Mutating an antibody Fv against Pichia dynein light chain

The target is dynein light chain from Pichia, whose residues carry no prefix: MSSENINVKSTDLDDETKTHIVDILSSLYNEHKTQPSQLATAIKTKLDEELGSPWHVIVGKSFCSSISHEPKGFIYLYIENYAILCFKTA

The starting Fv has heavy (H:) and light (L:) chains, each numbered sequentially: VH: QVQLVQSGAEVKKPGASVKVSCRASGYTSNAYILSWVRQAPGQGLEWMGWIIPLFSLKDYSQKLQGRVTMTTDTSTNTVYMELRTLQSDDTAVYYCARTEISDVMTLSSISFDVWGQGTTVTVSS VL: DVVMTQSPLSLPVTLGQPASISCRSSQSVVDGDGNTYLNWFQQGPGQSPRRLIYKASNRASGVPDRFSGSGSGTDFTLKISRVEAEDVGVYYCMQTIEQPFTFGGGTKVEIK

Predicted structure:
């Protein structure tokens, strides 16, 4: 698939889960890359279904790169020029 | 009932730094985005940047890049904004403003639903 | 940078009469989803700003229904159907389609 510019910046997920989520995000990005609200909604829907709710998803162009490890169940990555932060709350 | 309580007024000389705090009270559960906005005397509003305190993830207005730093103390629900190398045109009221993080959003959804009371910073020789 | 231009700069109004404030952006503030990222704030004398309207037309919680927002693309309007004494202050529009987020220059509403 054409998910060439994926850069996982930080995550506390195990490698199997990380790989699975990266595949999901790559597929949904290719479908919704011009519609950031629809992209965020599609990602949340898929993560809630596969990994239990509730997930929160923030999409934007160019986030600042500084992040620290506080919550469990998060992933922060870039796909091309989009920054995507996904995290789970209690 | 969420309130943002800021630190008190500051008087500084040119070249100094100022560090303004913004503490969230009444906050119960939701993650949020905190932004800083300033207002020079008799002037309009200027956005300075935002921070997501939970992750210390932040972005600054390019105009202020290199002079501003935002940090967080999650144990006290407090965000700090430090502005360095102050000049007279940095004289302003500095506001913090919050956006609640929803289940899905974009950064364009930042909309400042709660504002702090403001902190007056005066830079004079 | 997206430039936000408000008119008028000063708006004297009579109590109980309608008021209308215009905001124009130098480029579209609509994203690929069709969402419009235009917000309105009111700053009473000596007070912090408060949010009135988000996404062009959604009234914030606790804001009276005499306030309404409308518009699309680059041209936006805030209306007050019947001005009350507490409505005095400066009104600002703000775009968040791209950084830096920018405000209009403000419209001062005052009772004549």
């Amino acid at each position: 698939m054409s998910s060439e510019n994926i850069n996982v910046k930080s995550t506390d997920l195990d490698d199997e889960t990380k790989t699975h989520i990266v595949d999901i995000l790559s597929s949904l990005y290719n479908e919704h890359k011009t519609q950031p609200s629809q992209l965020a909604t599609a990602i949340k829907t898929k993560l809630d279904e596969e990994l239990g709710s509730p997930w929160h998803v923030i999409v934007g162009k160019s986030f600042c790169s500084s992040i620290s490890h506080e919550p469990k169940g998060f992933i922060y990555l870039y796909i091309e020029n989009y920054a995507i932060l996904c995290f789970k709350t209690a | 009932q969420v309130q943002l309580v800021q630190s008190g007024a500051e008087v500084k000389k040119p070249g100094a730094s100022v560090k303004v705090s913004c503490r969230a009270s009444g906050y119960t559960s939701n993650a949020y985005i905190l932004s800083w906005v300033r207002q020079a005397p008799g002037q309009g509003l200027e956005w300075m940047g935002w921070i997501i305190p939970l992750f210390s993830l932040k972005d600054y207005s390019q105009k202020l890049q290199g002079r501003v730093t935002m940090t967080t103390d999650t144990s006290t629900n407090t965000v700090y904004m430090e502005l360095r190398t102050l000049q007279s045109d940095d004289t302003a009221v500095y506001y913090c403003a919050r956006t609640e993080i929803s289940d899905v959003m974009t950064l364009s959804s930042i909309s400042f639903d709660v504002w702090g009371q403001g902190t007056t910073v005066t830079v004079s020789s | 940078d997206v430039v936000m231009t408000q008119s008028p700069l000063s708006l004297p109004v009579t109590l109980g009469q309608p008021a209308s404030i215009s905001c124009r952006s130098s480029q579209s503030v609509v994203d690929g989803d069709g969402n419009t990222y235009l917000n309105w704030f009111q700053q009473g004398p000596g007070q912090s700003p408060r949010r009135l309207i988000y996404k062009a037309s959604n009234r914030a919680s606790g804001v009276p229904d005499r306030f309404s927002g409308s518009g699309s693309g680059t041209d936006f309007t805030l209306k007050i159907s019947r001005v009350e004494a507490e409505d005095v202050g400066v009104y600002y529009c703000m775009q968040t389609i791209e950084q830096p987020f920018t405000f209009g220059g403000g419209t001062k509403v005052e009772i004549k």

All structures and outcomes here come from computational prediction, and none has been measured in an experiment.

What do H:I52F and H:K58R do together in CDR-H2? Predicted affinity is about the same, so the starting design remains the current lead. H:I52 only grazes target I58 and L85, whereas the larger phenylalanine rests against both and reaches F87. Meanwhile, H:R58 lacks the backbone hydrogen bond that lysine makes with C64. H:L57 gains contact with C64 and H:A31 loses F87, so gains and losses may cancel.

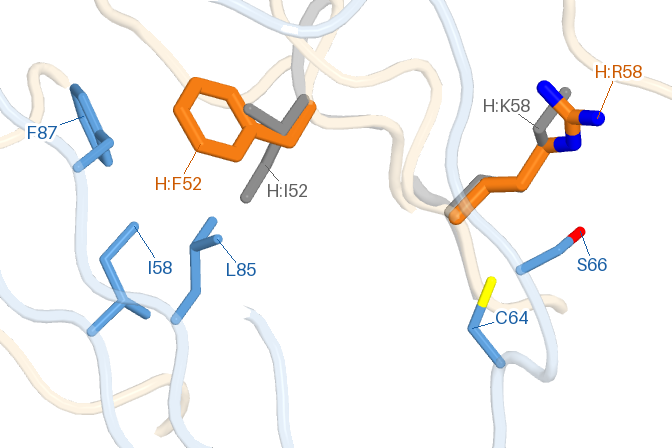
H:I52F and H:K58R near target I58, C64, L85 and F87, with old side chains in gray, new ones in orange and target residues in blue. Here and below, any dashes link polar atoms that lie close in one sampled model; only those that persist from model to model count as bonds in the text.

How does H:D103G in CDR-H3 fare alongside L:D31E in CDR-L1? The pair is expected to reduce affinity. In the current lead, H:D103 forms a salt bridge with target K44, a hydrogen bond with H56 and a backbone bond with V57, while L:D31 lies at the fringe of P36 and S37. The variant cannot be placed reliably on the target, so its contacts offer no explanation.

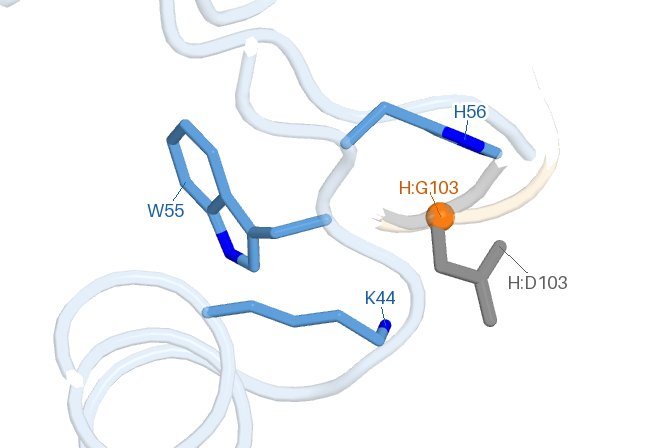
H:D103G beside target K44, W55 and H56.

What if H:L54F is combined with L:D33Y? Computed binding goes down. H:L54 in CDR-H2 originally touches target P71, and L:D33 in CDR-L1 hydrogen-bonds to the S37 side chain and the backbone of S37 and Q38. A bulky, neutral tyrosine could disrupt those bonds, but without a dependable structure for this variant neither mutation can be singled out.

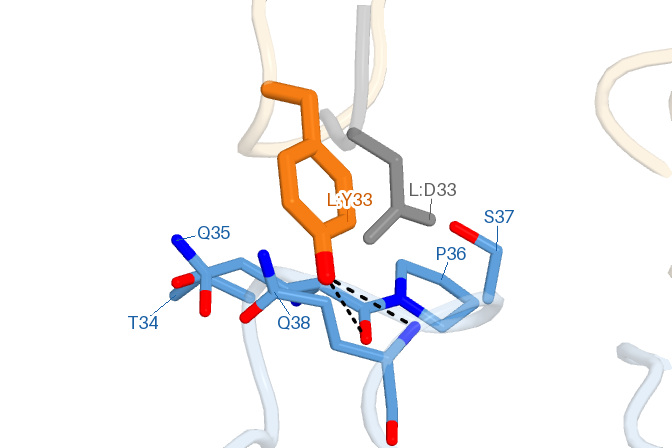
L:D33Y beside the target stretch from T34 to Q38.

What comes of pairing H:L54W with H:D103R? Predicted affinity hardly moves, and neither mutation is kept. Tryptophan trades the contact with target P71 for F87 and T89. Arginine brings a positive charge close to K44, but also forms a salt bridge with D48, lies against P54 and H56, and bonds to the W55 backbone. The backbone bond with V57 survives, and the new contacts plausibly offset the repulsion.

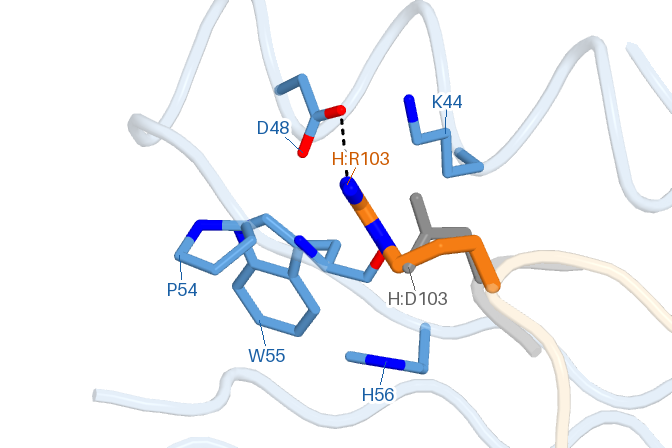
H:D103R among target K44, D48, P54, W55 and H56.

What does H:D103G do alone? Computed binding is essentially unchanged, and the current lead stays. Glycine gives up the side-chain contacts with target K44 and H56 but keeps the backbone bond with V57, while H:L54 picks up F87. The salt bridge therefore looks dispensable, and the earlier predicted loss probably involves L:D31E, alone or in combination with the glycine.

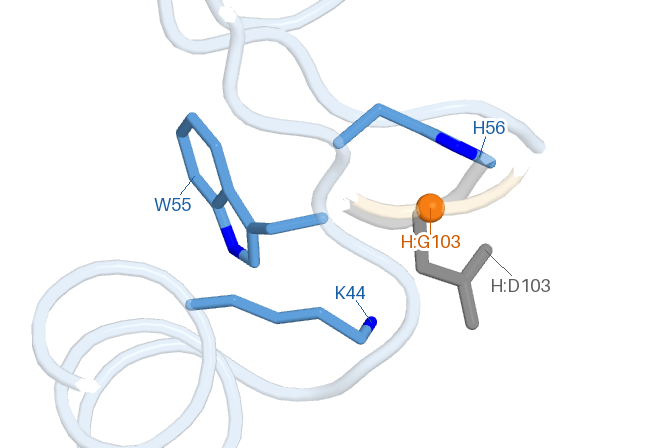
The single mutation H:D103G, with target K44, W55 and H56.

How does the Fv respond to H:L57P with H:L107Y? The result is a predicted loss. H:L57 in CDR-H2 normally sits against target F63 and Y76, while H:L107 in CDR-H3 covers I58, G60 and F63 and bonds to the V59 backbone. No trustworthy arrangement emerges for the variant. Proline may distort its loop, or tyrosine may crowd a site that suits leucine.

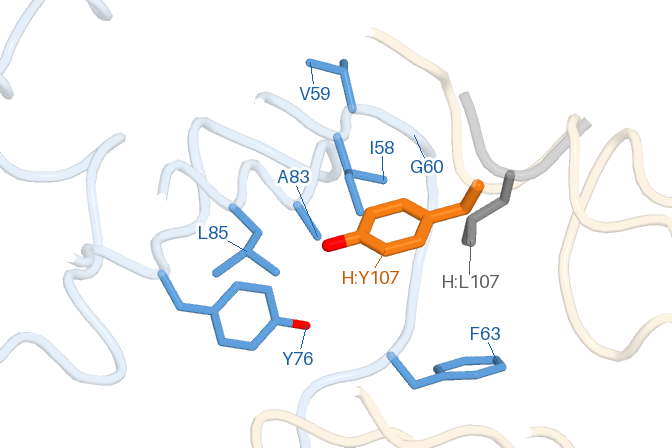
H:L107Y near target I58, V59, G60, F63 and Y76.

What is the effect of H:A31L in CDR-H1? It is expected to enhance affinity, and this variant becomes the current lead. Alanine touches only target F87, whereas leucine spans F87 and H56, both on strands. Covering more of these rings with a nonpolar side chain is a likely reason, even though H:F55 loses its contact with P71.

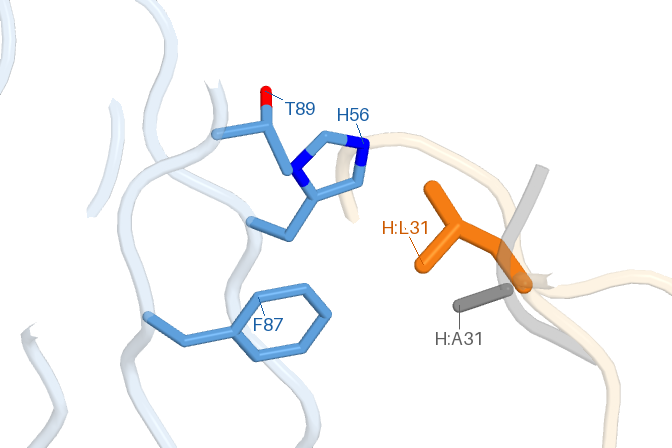
H:A31L beside target H56, F87 and T89.

What happens with H:L31F at the same position? There is no clear change in predicted affinity, so leucine stays. Phenylalanine keeps target F87 but exchanges H56 for T89. The aromatic ring seems to shift the patch of contact without adding anything useful.

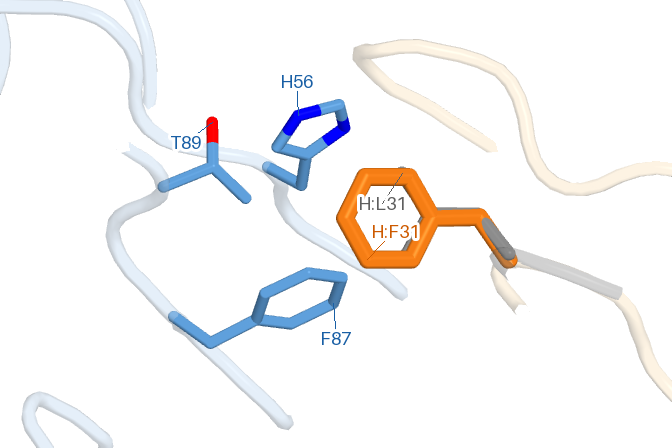
H:L31F with target H56, F87 and T89.

How does L:D33L affect the design? Predicted affinity is lower. Leucine leans on target Q35 and Q38 but cannot make aspartate's hydrogen bonds to S37 and Q38, and the neighbouring bond from L:N35 to S37 also disappears. These target residues lie at the start of a helix, where exposed backbone NH groups generally welcome a small, negatively charged acceptor. Losing that cap probably explains the result.

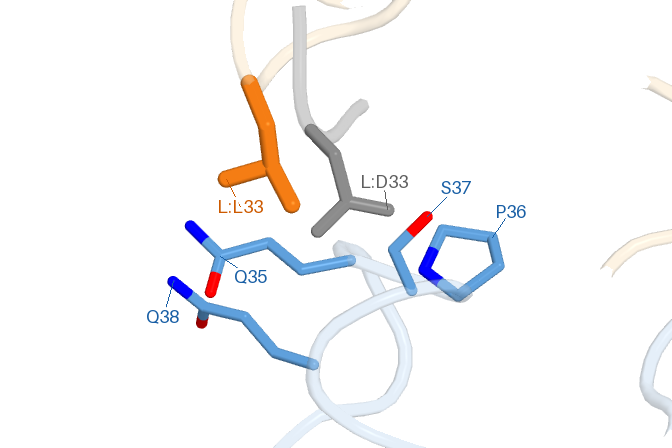
L:D33L against target Q35, P36, S37 and Q38.

What about H:N30D together with H:L31K? Computed binding stays level, and the pair is not carried forward. Neither asparagine nor aspartate at H:30 has a lasting contact with the target. Lysine, like phenylalanine before it, touches F87 and T89 in place of H56 and F87. Its long hydrocarbon stem may stand in for leucine.

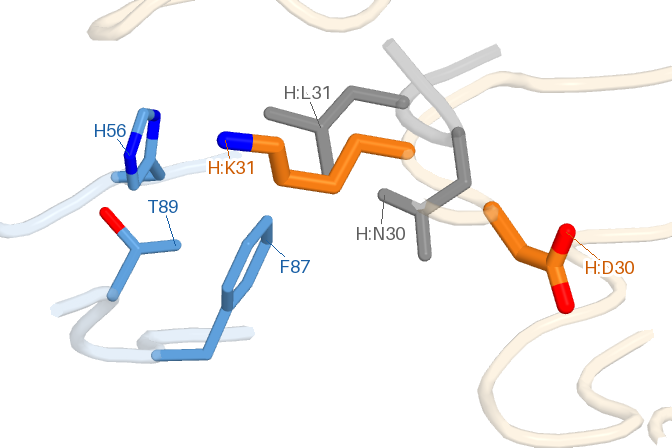
H:N30D and H:L31K, with target H56, F87 and T89.

What follows from H:S56G and H:D103P? They bring a predicted gain, and both join H:A31L in the current lead. Going into this variant, H:D103 has only its contact with target K44 and its backbone bond with V57. Proline keeps both and adds contact with H56. In CDR-H2, serine only brushes S68, glycine brushes S66 through S68, and the adjacent H:F55 regains P71. Proline may steady CDR-H3 while glycine lets CDR-H2 settle, but their contributions cannot be separated.

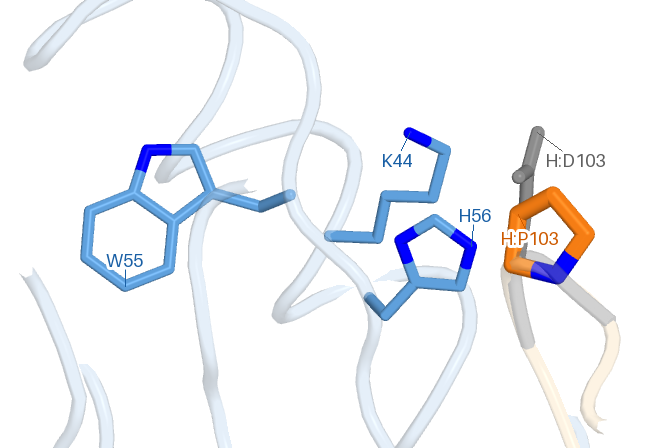
H:D103P next to target K44, W55 and H56.

Where do H:I52K and H:D59W take the design? Computed binding goes down sharply. In the current lead, H:I52 lies at the edge of target I58 and L85, and H:D59 rests on F63. The variant has no reliable bound structure to inspect. A charge beside that hydrophobic patch could be costly, as could tryptophan's bulk near F63.

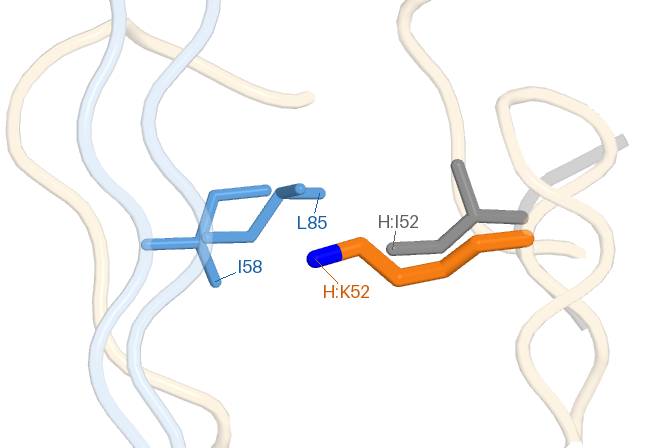
H:I52K near target I58 and L85, with the variant laid onto the earlier design's pose.

What does H:D59E do by itself? It is expected to make little difference, and aspartate is retained. Both acids lie against target F63, so the extra methylene appears to be tolerated. H:L54 also gains contact with F87, without an evident benefit.

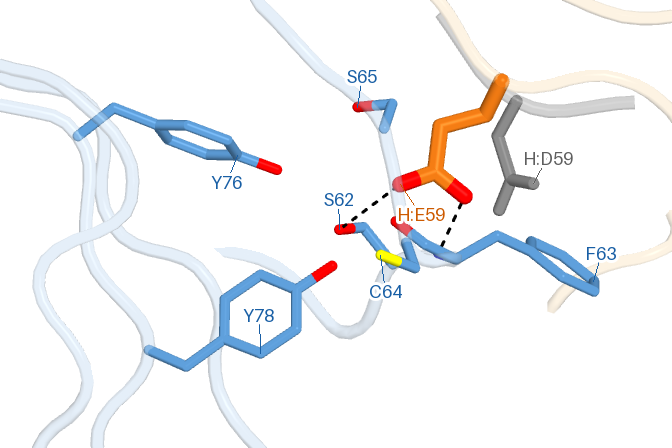
H:D59E near target S62, F63, C64 and Y76.

How does H:P103R compare with the current lead? Predicted affinity is similar, so proline remains. Arginine preserves the contacts with target K44 and H56 and the backbone bond with V57, and adds P54 while placing like charges together at K44. This tolerance suggests that the backbone bond matters more than the side chain, and cautions against crediting proline alone for the earlier gain.

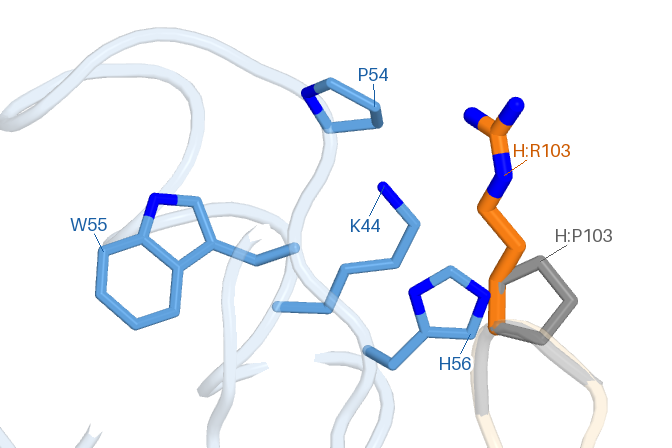
H:P103R among target K44, P54, W55 and H56.

What is the result of L:D33Q? The mutation is expected to hurt binding. Glutamine hydrogen-bonds to target Q35 and touches Q38, but aspartate's bonds to S37 and the Q38 backbone are gone. Taken with L:D33L, this suggests that neither a greasy nor a merely polar side chain will do, and that the helix end favors aspartate's short reach, its charge or both.

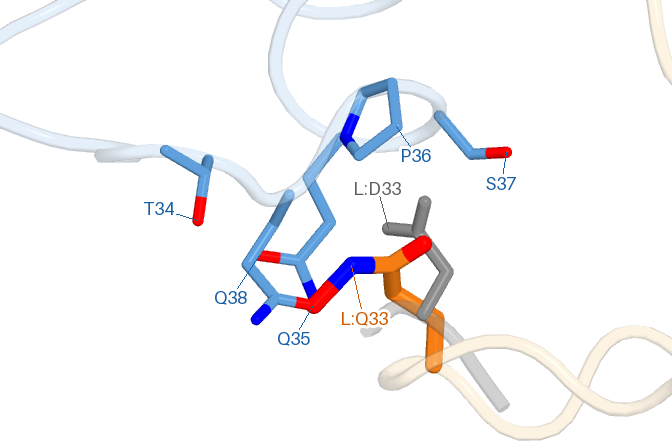
L:D33Q alongside target T34 through Q38.

What do H:T106V and L:Y37N do as a pair? Computed binding goes up, and both enter the current lead. Valine touches target P36 and S37 just as threonine does, with a methyl in place of the hydroxyl. In CDR-L1, L:Y37 skims S37, while asparagine makes no consistent contact. Elsewhere, H:M105 loses its contact with I58 and L:N35 its bond to S37, so the contacts do not explain the gain. A less polar neighbour may suit P36, but neither mutation is tested alone.

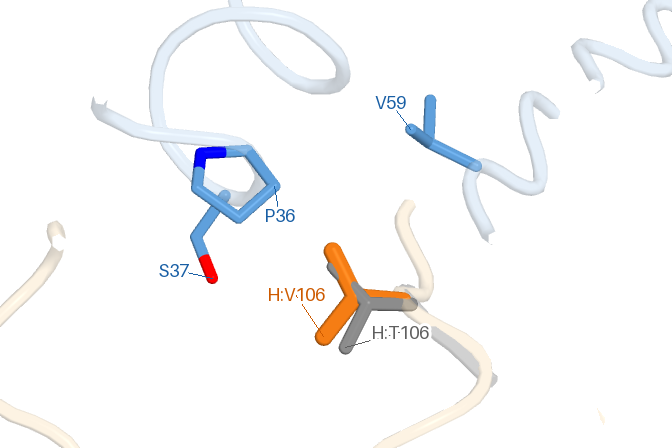
H:T106V beside target P36, S37 and V59.

How do H:M105L and H:V106A play out in CDR-H3? Predicted affinity is lower, and the current lead stands. Leucine keeps the backbone bonds with target V57 and V59 and adds contact with I58, while alanine holds P36 but no longer reaches S37. New contacts appear with H56, V57 and T34, yet H:F55 loses I67 and H:V104 loses T41. Poorer packing against the helix may outweigh the additions, though either mutation could be responsible.

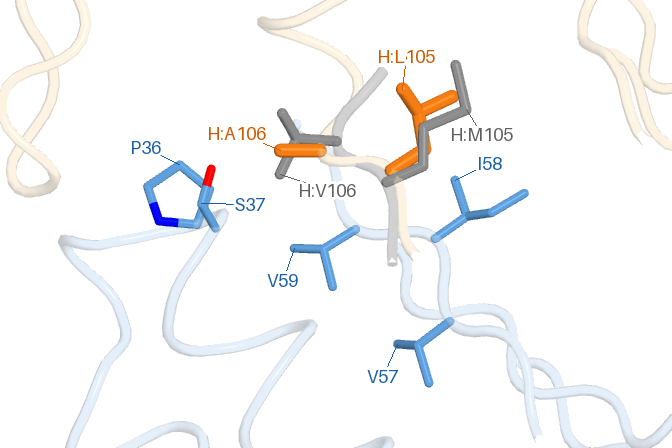
H:M105L and H:V106A with target P36, S37, V57, I58 and V59.

The best design overall carries H:A31L, H:S56G, H:D103P, H:T106V and L:Y37N: VH: QVQLVQSGAEVKKPGASVKVSCRASGYTSNLYILSWVRQAPGQGLEWMGWIIPLFGLKDYSQKLQGRVTMTTDTSTNTVYMELRTLQSDDTAVYYCARTEISPVMVLSSISFDVWGQGTTVTVSS VL: DVVMTQSPLSLPVTLGQPASISCRSSQSVVDGDGNTNLNWFQQGPGQSPRRLIYKASNRASGVPDRFSGSGSGTDFTLKISRVEAEDVGVYYCMQTIEQPFTFGGGTKVEIK

Its predicted affinity is far higher than that of the starting design, and its interface is modelled with moderate confidence.

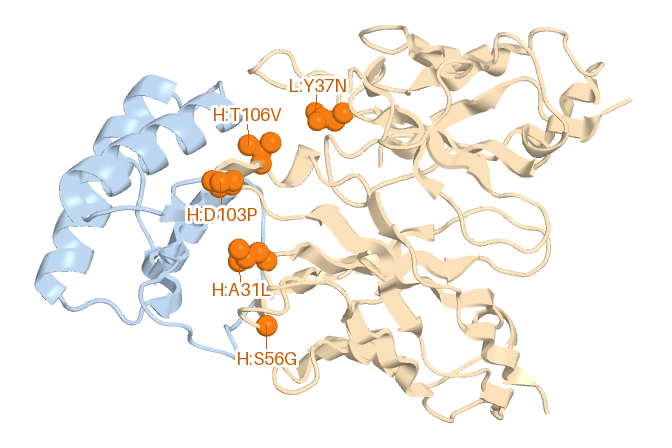
The whole final complex, with the target in pale blue, the binder in pale orange and side chains that differ from the start as orange spheres.

The predictions favor a binder that runs CDR-H3 along the target strand containing V57 and V59, with backbone hydrogen bonds from H:103, H:105 and H:107. Nonpolar side chains flank this pairing: H:I101 and H:L107 cover I58, H:V104 meets A40, T41 and K44, and H:V106 meets P36 and S37. Position H:103 is permissive, accepting glycine, proline or arginine, and needs no salt bridge to K44.

They also favor hydrophobic cover from the other heavy-chain loops. H:F55 nestles among target I67, P71, F74, L85 and F87 and makes backbone bonds with S68 and H69, supported by H:L54 and H:L57. At H:31, a side chain larger than alanine is preferred against F87, and leucine is enough. On the light chain, the clearest preference is for aspartate at L:33, capping the helix at S37 and Q38.

The main thing to avoid is replacing that aspartate. The pairs H:L57P with H:L107Y, H:M105L with H:V106A, H:D103G with L:D31E, and especially H:I52K with H:D59W are also predicted to cost affinity, although the share of each mutation remains uncertain.